# Substitutions in a minibinder against a Bacillota nucleotidyltransferase substrate binding protein

The binder covered a surface formed by three stretches of its target, a nucleotidyltransferase substrate binding protein from a Bacillota bacterium: the N-terminal helix, the end of a central helix with its following loop, and the aromatic C-terminus. All structures and outcomes here came from computational prediction rather than measurement and may not reflect real binding.

Target sequence: MDRLTERLQSAKRALTNLDEALTIEIPSALERDATIKRFELAFEAAWKAVKEYLWVHEGLDLASPKSVIRSCREIGLLSEEQTVTVLRMTDDRNLAVHTYNDALAEEIYSRIREHAILLNHWLKAIYRYF

Starting binder sequence: GYERFLNMSDEEIEAAMRAAETMSKEELYANERLVQQVVRRYRRRGDMARFARIRALHRAYWRRLFRLKGIGGSDEDLAAAA

In the 82-residue starting design, helix 2 lay along target Trp55 to Leu60 and reached target Asp2. Helix 3 ran from the same central stretch to target Leu4, Thr5, Leu8, Tyr127, Tyr129 and Phe130. Each mutant was made from, and compared with, the best design so far, called the incumbent. Substitutions always refer to the binder.

## Q36H

Q36H was expected to weaken the complex greatly. Binder Gln36, in helix 2, had packed against target Val56, and the mutant could not be placed with confidence. A rigid imidazole may fit this spot less well than a flexible amide. The starting design remained the incumbent.

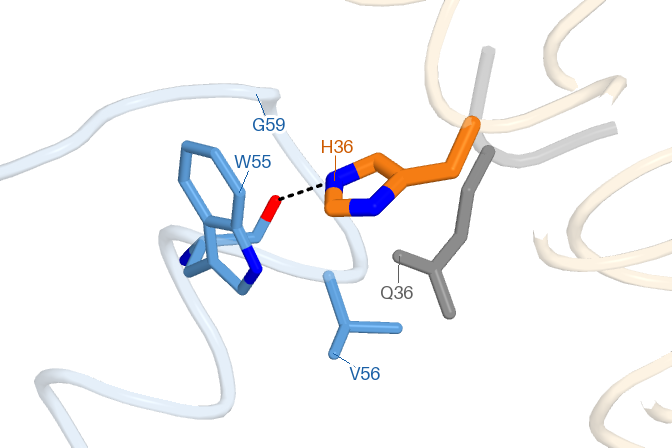
Q36H beside target Trp55, Val56 and Gly59, with the old side chain gray, the new one orange and target residues blue. Each close-up shows one of several predicted models, with close polar atoms joined by dashes; the description keeps to bonds found in a majority of the models.

## R59L and F66Y

The predicted effect of R59L and F66Y on binding was detrimental. In helix 3, binder Arg59 had hydrogen-bonded to the backbone of target Tyr129, while binder Phe66 lay against target Leu8, Tyr127 and Phe130. Leucine cannot donate that bond, and tyrosine brings a hydroxyl to a hydrophobic patch. Either could explain the uncertain pose, and neither was kept.

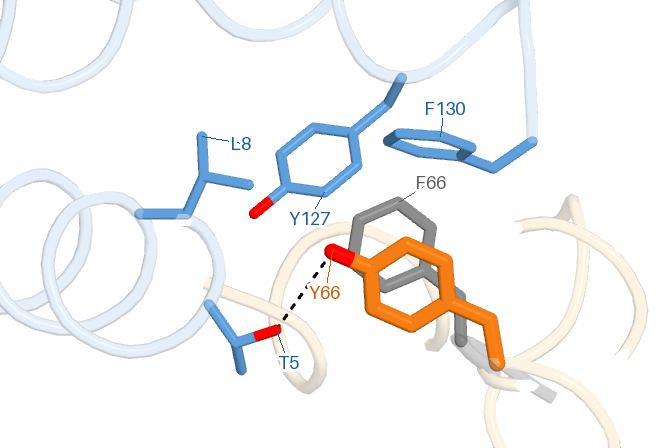
F66Y with target Thr5, Leu8, Tyr127 and Phe130.

## R40E

As a result of R40E, predicted affinity fell steeply. Binder Arg40, in helix 2, had rested on target Trp55 and Gly59. No reliable pose emerged, perhaps because glutamate offers less packing surface and brings negative charge toward target Glu58. Arginine was retained.

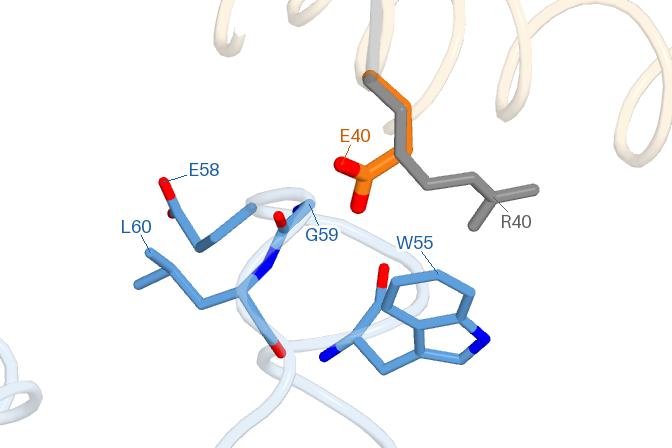
R40E, laid onto the earlier design's pose, with target Trp55, Glu58, Gly59 and Leu60.

## E32S, R40K and R43H

Together, E32S, R40K and R43H were expected to destabilize the complex severely. Binder Glu32 had only grazed target Val56, but binder Arg43, also in helix 2, had bound target Glu58 through a salt bridge and a backbone hydrogen bond. Histidine is shorter and mostly uncharged, while lysine at 40 keeps the charge without the flat guanidinium group. The pose was unresolved, the contributions were inseparable, and the mutant was dropped.

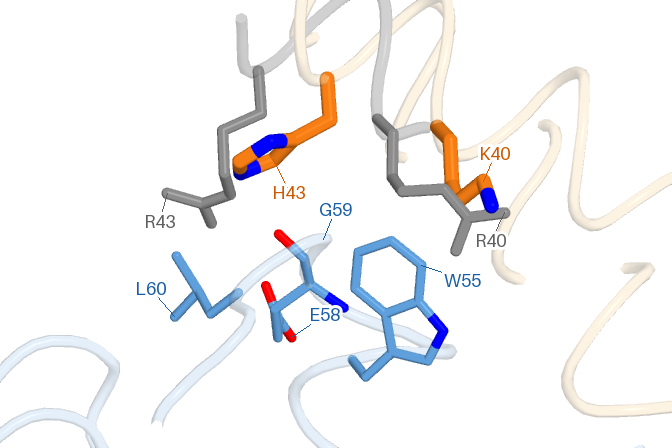
R43H and R40K with target Trp55, Glu58, Gly59 and Leu60.

## R43P, F51L and D77Q

The modelled effect of R43P, F51L and D77Q was strongly unfavorable. Proline removed the side chain with which binder Arg43 had covered target Glu58, Gly59 and Leu60, and may have distorted helix 2. Binder Phe51, in helix 3, had also packed on target Glu58, whereas the binder's loop residue Asp77 was peripheral. The mutant had no dependable placement and was discarded.

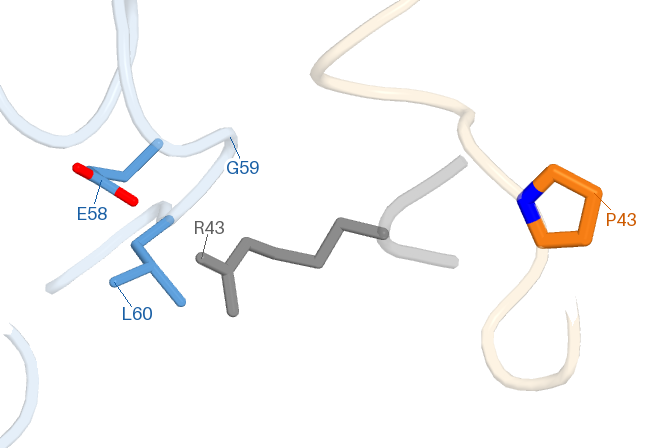
R43P, superposed on the earlier design's pose, with target Glu58, Gly59 and Leu60.

## W62L

With W62L, computed affinity dropped sharply. From helix 3, binder Trp62 had touched all three stretches of the target surface, at Asp2 and Leu4, Val56 and His57, and Phe130. The mutant's pose was uncertain, suggesting that leucine was too small to span them. Tryptophan stayed.

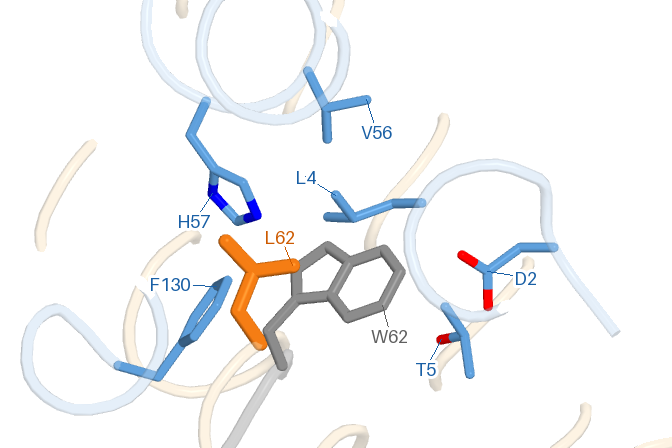
W62L, laid onto the earlier design's pose, with target Asp2, Leu4, Val56, His57 and Phe130.

## W62F

W62F was expected to weaken the complex markedly. Phenylalanine kept an aromatic ring at binder position 62 but gave no trustworthy pose and was rejected. Taken with W62L, this suggested that the site needed the breadth of the indole, beyond hydrophobic or aromatic character alone.

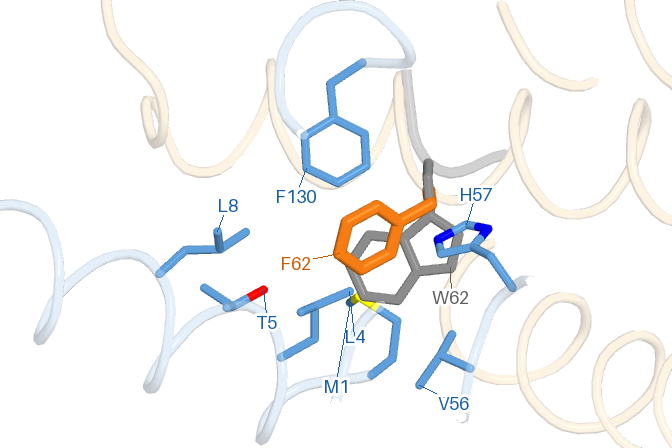
W62F with target Leu4, Val56, His57 and Phe130.

## R40Y, R43W and W62M

The predicted effect of R40Y, R43W and W62M on binding was highly detrimental. Aromatic rings replaced the binder arginines facing the target's central loop, removing the charge that had paired with target Glu58, and methionine replaced the broad indole. Any of these could have left the pose undefined. The incumbent stood.

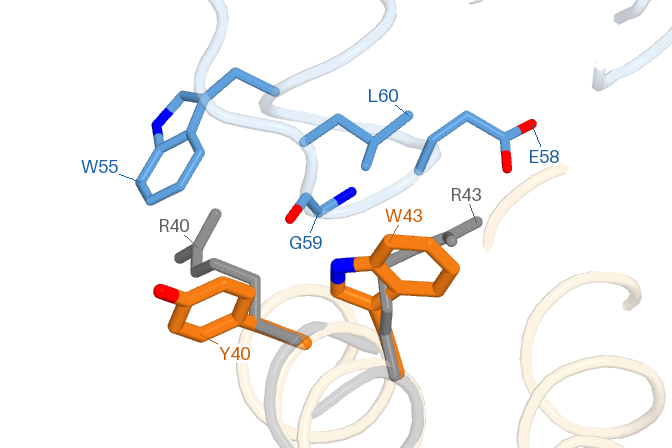
R43W and R40Y, superposed on the earlier design's pose, with target Trp55, Glu58, Gly59 and Leu60.

## Y29N and D77Q

As a result of Y29N and D77Q, predicted affinity decreased. Binder Tyr29, in helix 2, had packed against and hydrogen-bonded to target Asp2, while binder Asp77 only brushed target Lys124 and Tyr127. Asparagine's shorter reach was the likelier reason for the unreliable pose, although it was not tested alone. Both substitutions were set aside.

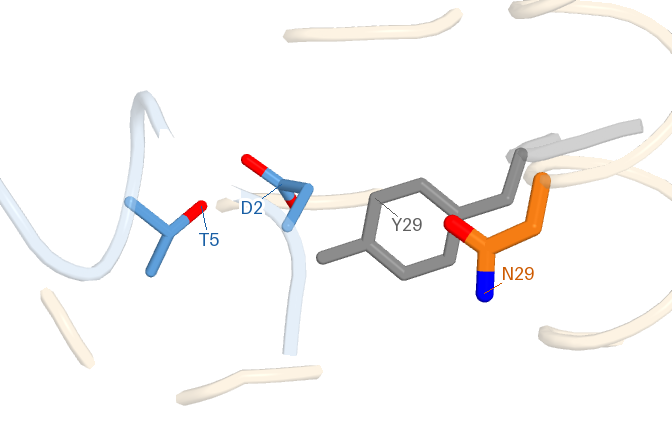
Y29N with target Asp2 and Thr5.

## W62F and G73D

W62F with G73D was expected to weaken the complex substantially. Binder Gly73, in the loop after helix 3, had made no lasting target contact. As with W62F alone, the binder's position was in doubt, so aspartate evidently did not make up for the lost indole. The pair was not adopted.

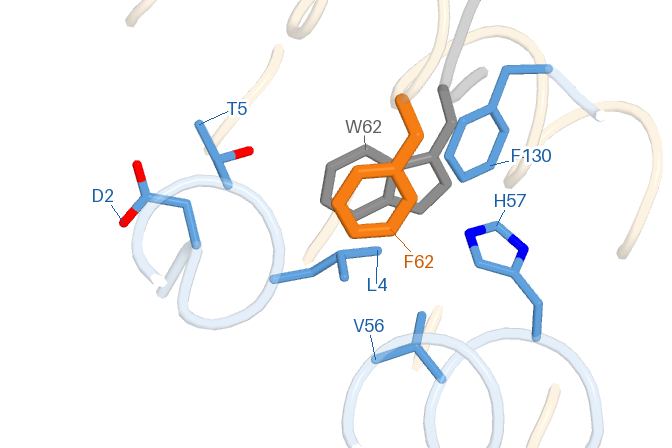
W62F with target Asp2, Leu4, Thr5, Val56, His57 and Phe130.

## E32Y, R40Q and R63K

The computed effect of E32Y, R40Q and R63K was strongly adverse. Tyrosine added bulk near target Val56, glutamine shortened and neutralized the side chain over target Trp55, and lysine replaced binder Arg63, which had packed on target Phe130 from helix 3. With no credible pose, the loss could not be apportioned, and none was kept.

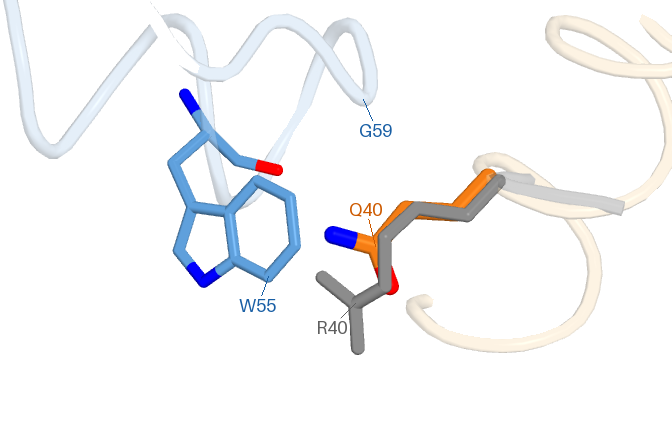
R40Q, laid onto the earlier design's pose, with target Trp55 and Gly59.

## D77N

With D77N, predicted affinity held about level. The marginal contact of binder Asp77 with target Lys124 and Tyr127 disappeared, and binder Ile71 came to rest on target Tyr127. The charge at position 77 thus appeared dispensable, but the mutant did not displace the incumbent.

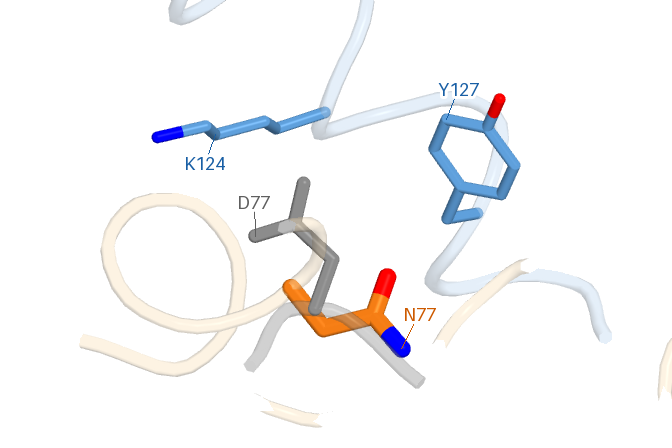
D77N with target Lys124 and Tyr127.

## V39I

V39I was expected to strengthen the complex. Binder Val39, in helix 2, had lightly touched target His57, Glu58 and Gly59, and isoleucine extended that light contact to target Val56. Binder His58 gained a hydrogen bond to target His57, and binder Ile71 packed on target Tyr127, as it had with D77N. The extra carbon may have helped seat the helices against the central stretch. This mutant became the incumbent.

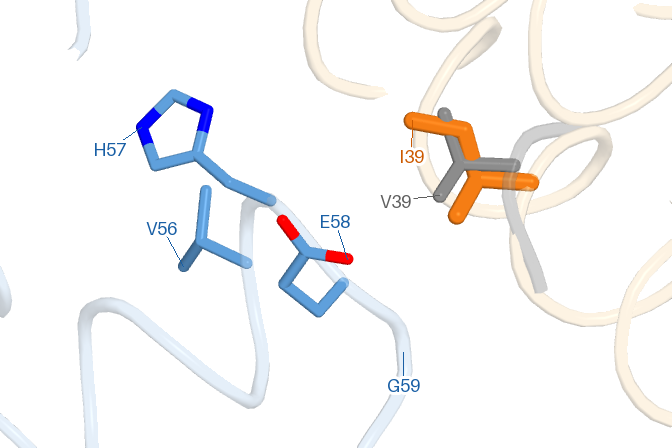
V39I with target Val56, His57, Glu58 and Gly59.

## R55Y and E76A

The predicted effect of R55Y and E76A on binding was very unfavorable. Binder Arg55, in helix 3, had formed a salt bridge with target Glu58, which tyrosine cannot reproduce, while the binder's loop residue Glu76 had no stable target contact. The lost charge pair was the more plausible cause of the indeterminate pose. The V39I design remained the incumbent.

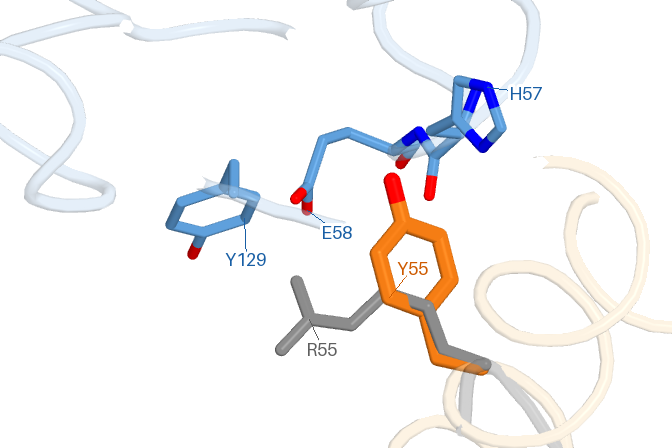
R55Y, superposed on the earlier design's pose, with target His57, Glu58 and Tyr129.

## Q36E, R63L and G72A

As a result of Q36E, R63L and G72A, modelled affinity declined greatly. Glutamate put a charge where binder Gln36 had met target Val56, leucine shortened the side chain over target Phe130, and alanine may have stiffened the binder loop near target Tyr127. No convincing pose was available to distinguish these effects, and all three were discarded.

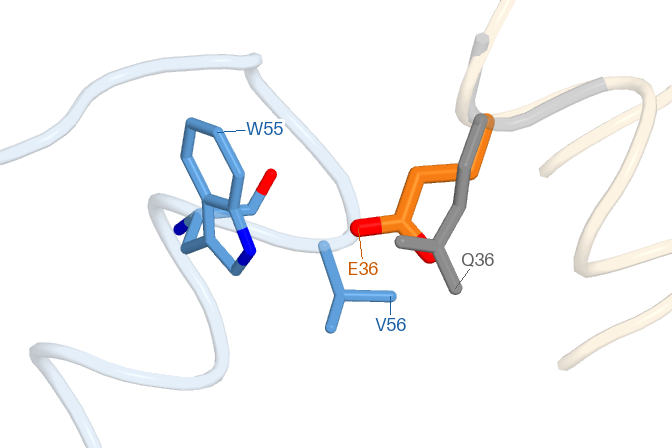
Q36E, laid onto the earlier design's pose, with target Trp55 and Val56.

## Y29F, R40D and E76R

Y29F, R40D and E76R together were expected to weaken the complex severely. Phenylalanine lacked the hydroxyl with which binder Tyr29 could bond to target Asp2, aspartate replaced the long arginine on target Trp55, and position 76 had been outside the interface. The poorly defined pose echoed R40E, though R40D was not isolated. The incumbent was unchanged.

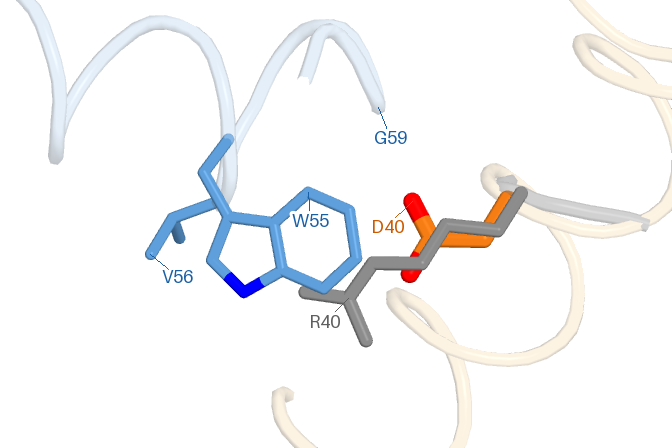
R40D, superposed on the earlier design's pose, with target Trp55, Val56 and Gly59.

## E32Q, K69E and I71L

The predicted effect of E32Q, K69E and I71L on binding was favorable. Binder Gln32 hydrogen-bonded to target Asp2, which glutamate would tend to repel. Binder Glu69, in helix 3, still packed on target Thr5 but lacked the lysine's hydrogen bond to it and salt bridge to target Asp2. In the loop, binder Leu71 kept the contact with target Tyr127 and added target Leu8 and Gln9.

The pose also shifted. Binder Arg33 paired with target Asp2, binder Tyr29 moved its hydrogen bond to target Thr5, and binder Ile39 packed on target His57, while binder Trp62 left target Val56 and His57. A better fit to the N-terminal helix probably underlay the gain, which could not be credited to one substitution. All three joined V39I in the new incumbent.

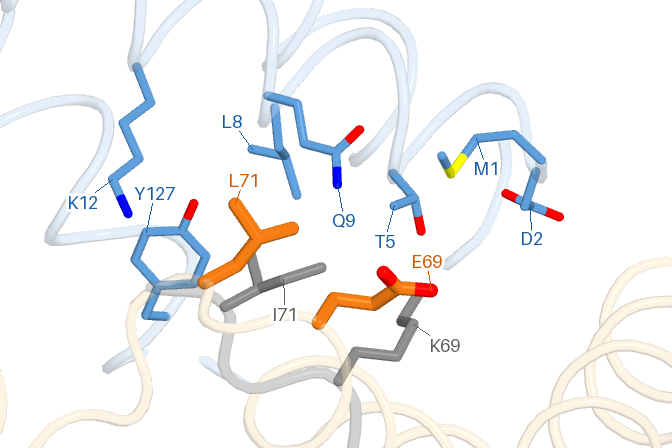
I71L and K69E with target Asp2, Thr5, Leu8, Gln9 and Tyr127.

## F66L and E69L

With F66L and E69L, predicted affinity fell considerably. Binder Leu69 still packed on target Thr5, and binder Leu66 on target Tyr127 and Phe130, but both Leu66 and binder Leu71 lacked the earlier contact with target Leu8. The hydrogen bond from binder His58 to target His57 also went, and new packing elsewhere did not compensate. The smaller residue at 66 may have underfilled the hydrophobic patch, although E69L could have contributed. Neither was carried forward.

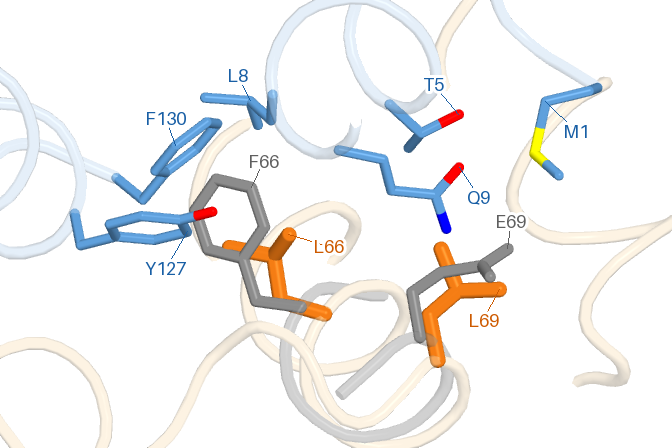
F66L and E69L with target Thr5, Leu8, Tyr127 and Phe130.

## I54V and R55K

I54V with R55K was expected to strengthen the complex. In helix 3, binder position 54 made no persistent target contact with either residue. Binder Lys55 preserved the salt bridge to target Glu58 and the packing on target His57, but no longer packed on Glu58, and binder Arg63 lost a hydrogen bond to the backbone of target Phe130. These contacts did not explain the gain. The mutant became the incumbent.

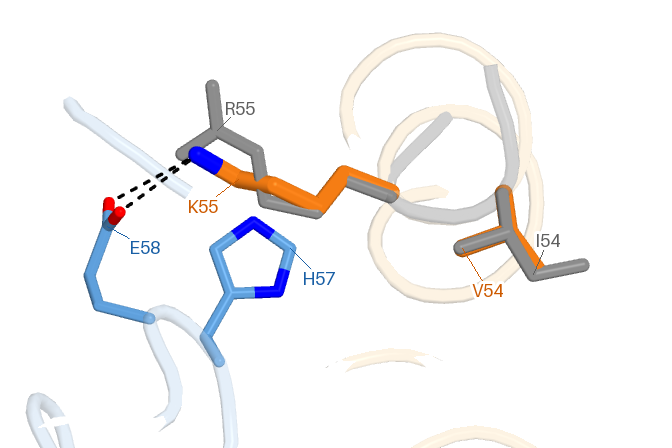
R55K and I54V with target His57 and Glu58.

## The resulting design

The best design overall carried E32Q, V39I, I54V, R55K, K69E and I71L. It was predicted to bind far better than the starting design, with a confidently modelled interface.

Final binder sequence: GYERFLNMSDEEIEAAMRAAETMSKEELYANQRLVQQVIRRYRRRGDMARFARVKALHRAYWRRLFRLEGLGGSDEDLAAAA

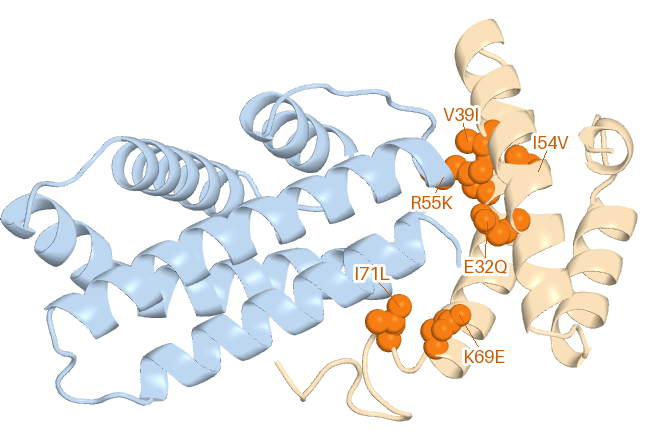
The whole final complex, with the target pale blue, the binder pale orange and side chains that differ from the start as orange spheres.

## What the predictions favored at this surface

Against the hydrophobic patch of target Leu4, Leu8, Tyr127 and Phe130, the predictions favored tryptophan at binder position 62, phenylalanine at 66 and leucine at 71. The evidence was firmest for Trp62, where smaller residues fared badly even alone.

Along the central stretch, they favored positive side chains around target Glu58, with arginine at binder position 43 and lysine or arginine at 55. Binder Arg40 over target Trp55, Gln36 against target Val56 and Ile39 against target His57 each outperformed an alternative tested alone, and binder His58 supplied a hydrogen bond to target His57.

At the target's N-terminus, the favored arrangement offered hydrogen-bond donors and positive charge, with binder Gln32 and Arg33 meeting target Asp2 and binder Tyr29 bonding to target Thr5. At the other end of the chain, binder Arg59 bonded to the backbone of target Phe130.

The predictions argued against shrinking the helix 3 aromatics, placing an acid at binder position 40 or histidine at 36, and removing the positive charges beside target Glu58. Support for positions 29, 32, 43, 55, 59, 66 and 71 came only from combined substitutions and was correspondingly less certain.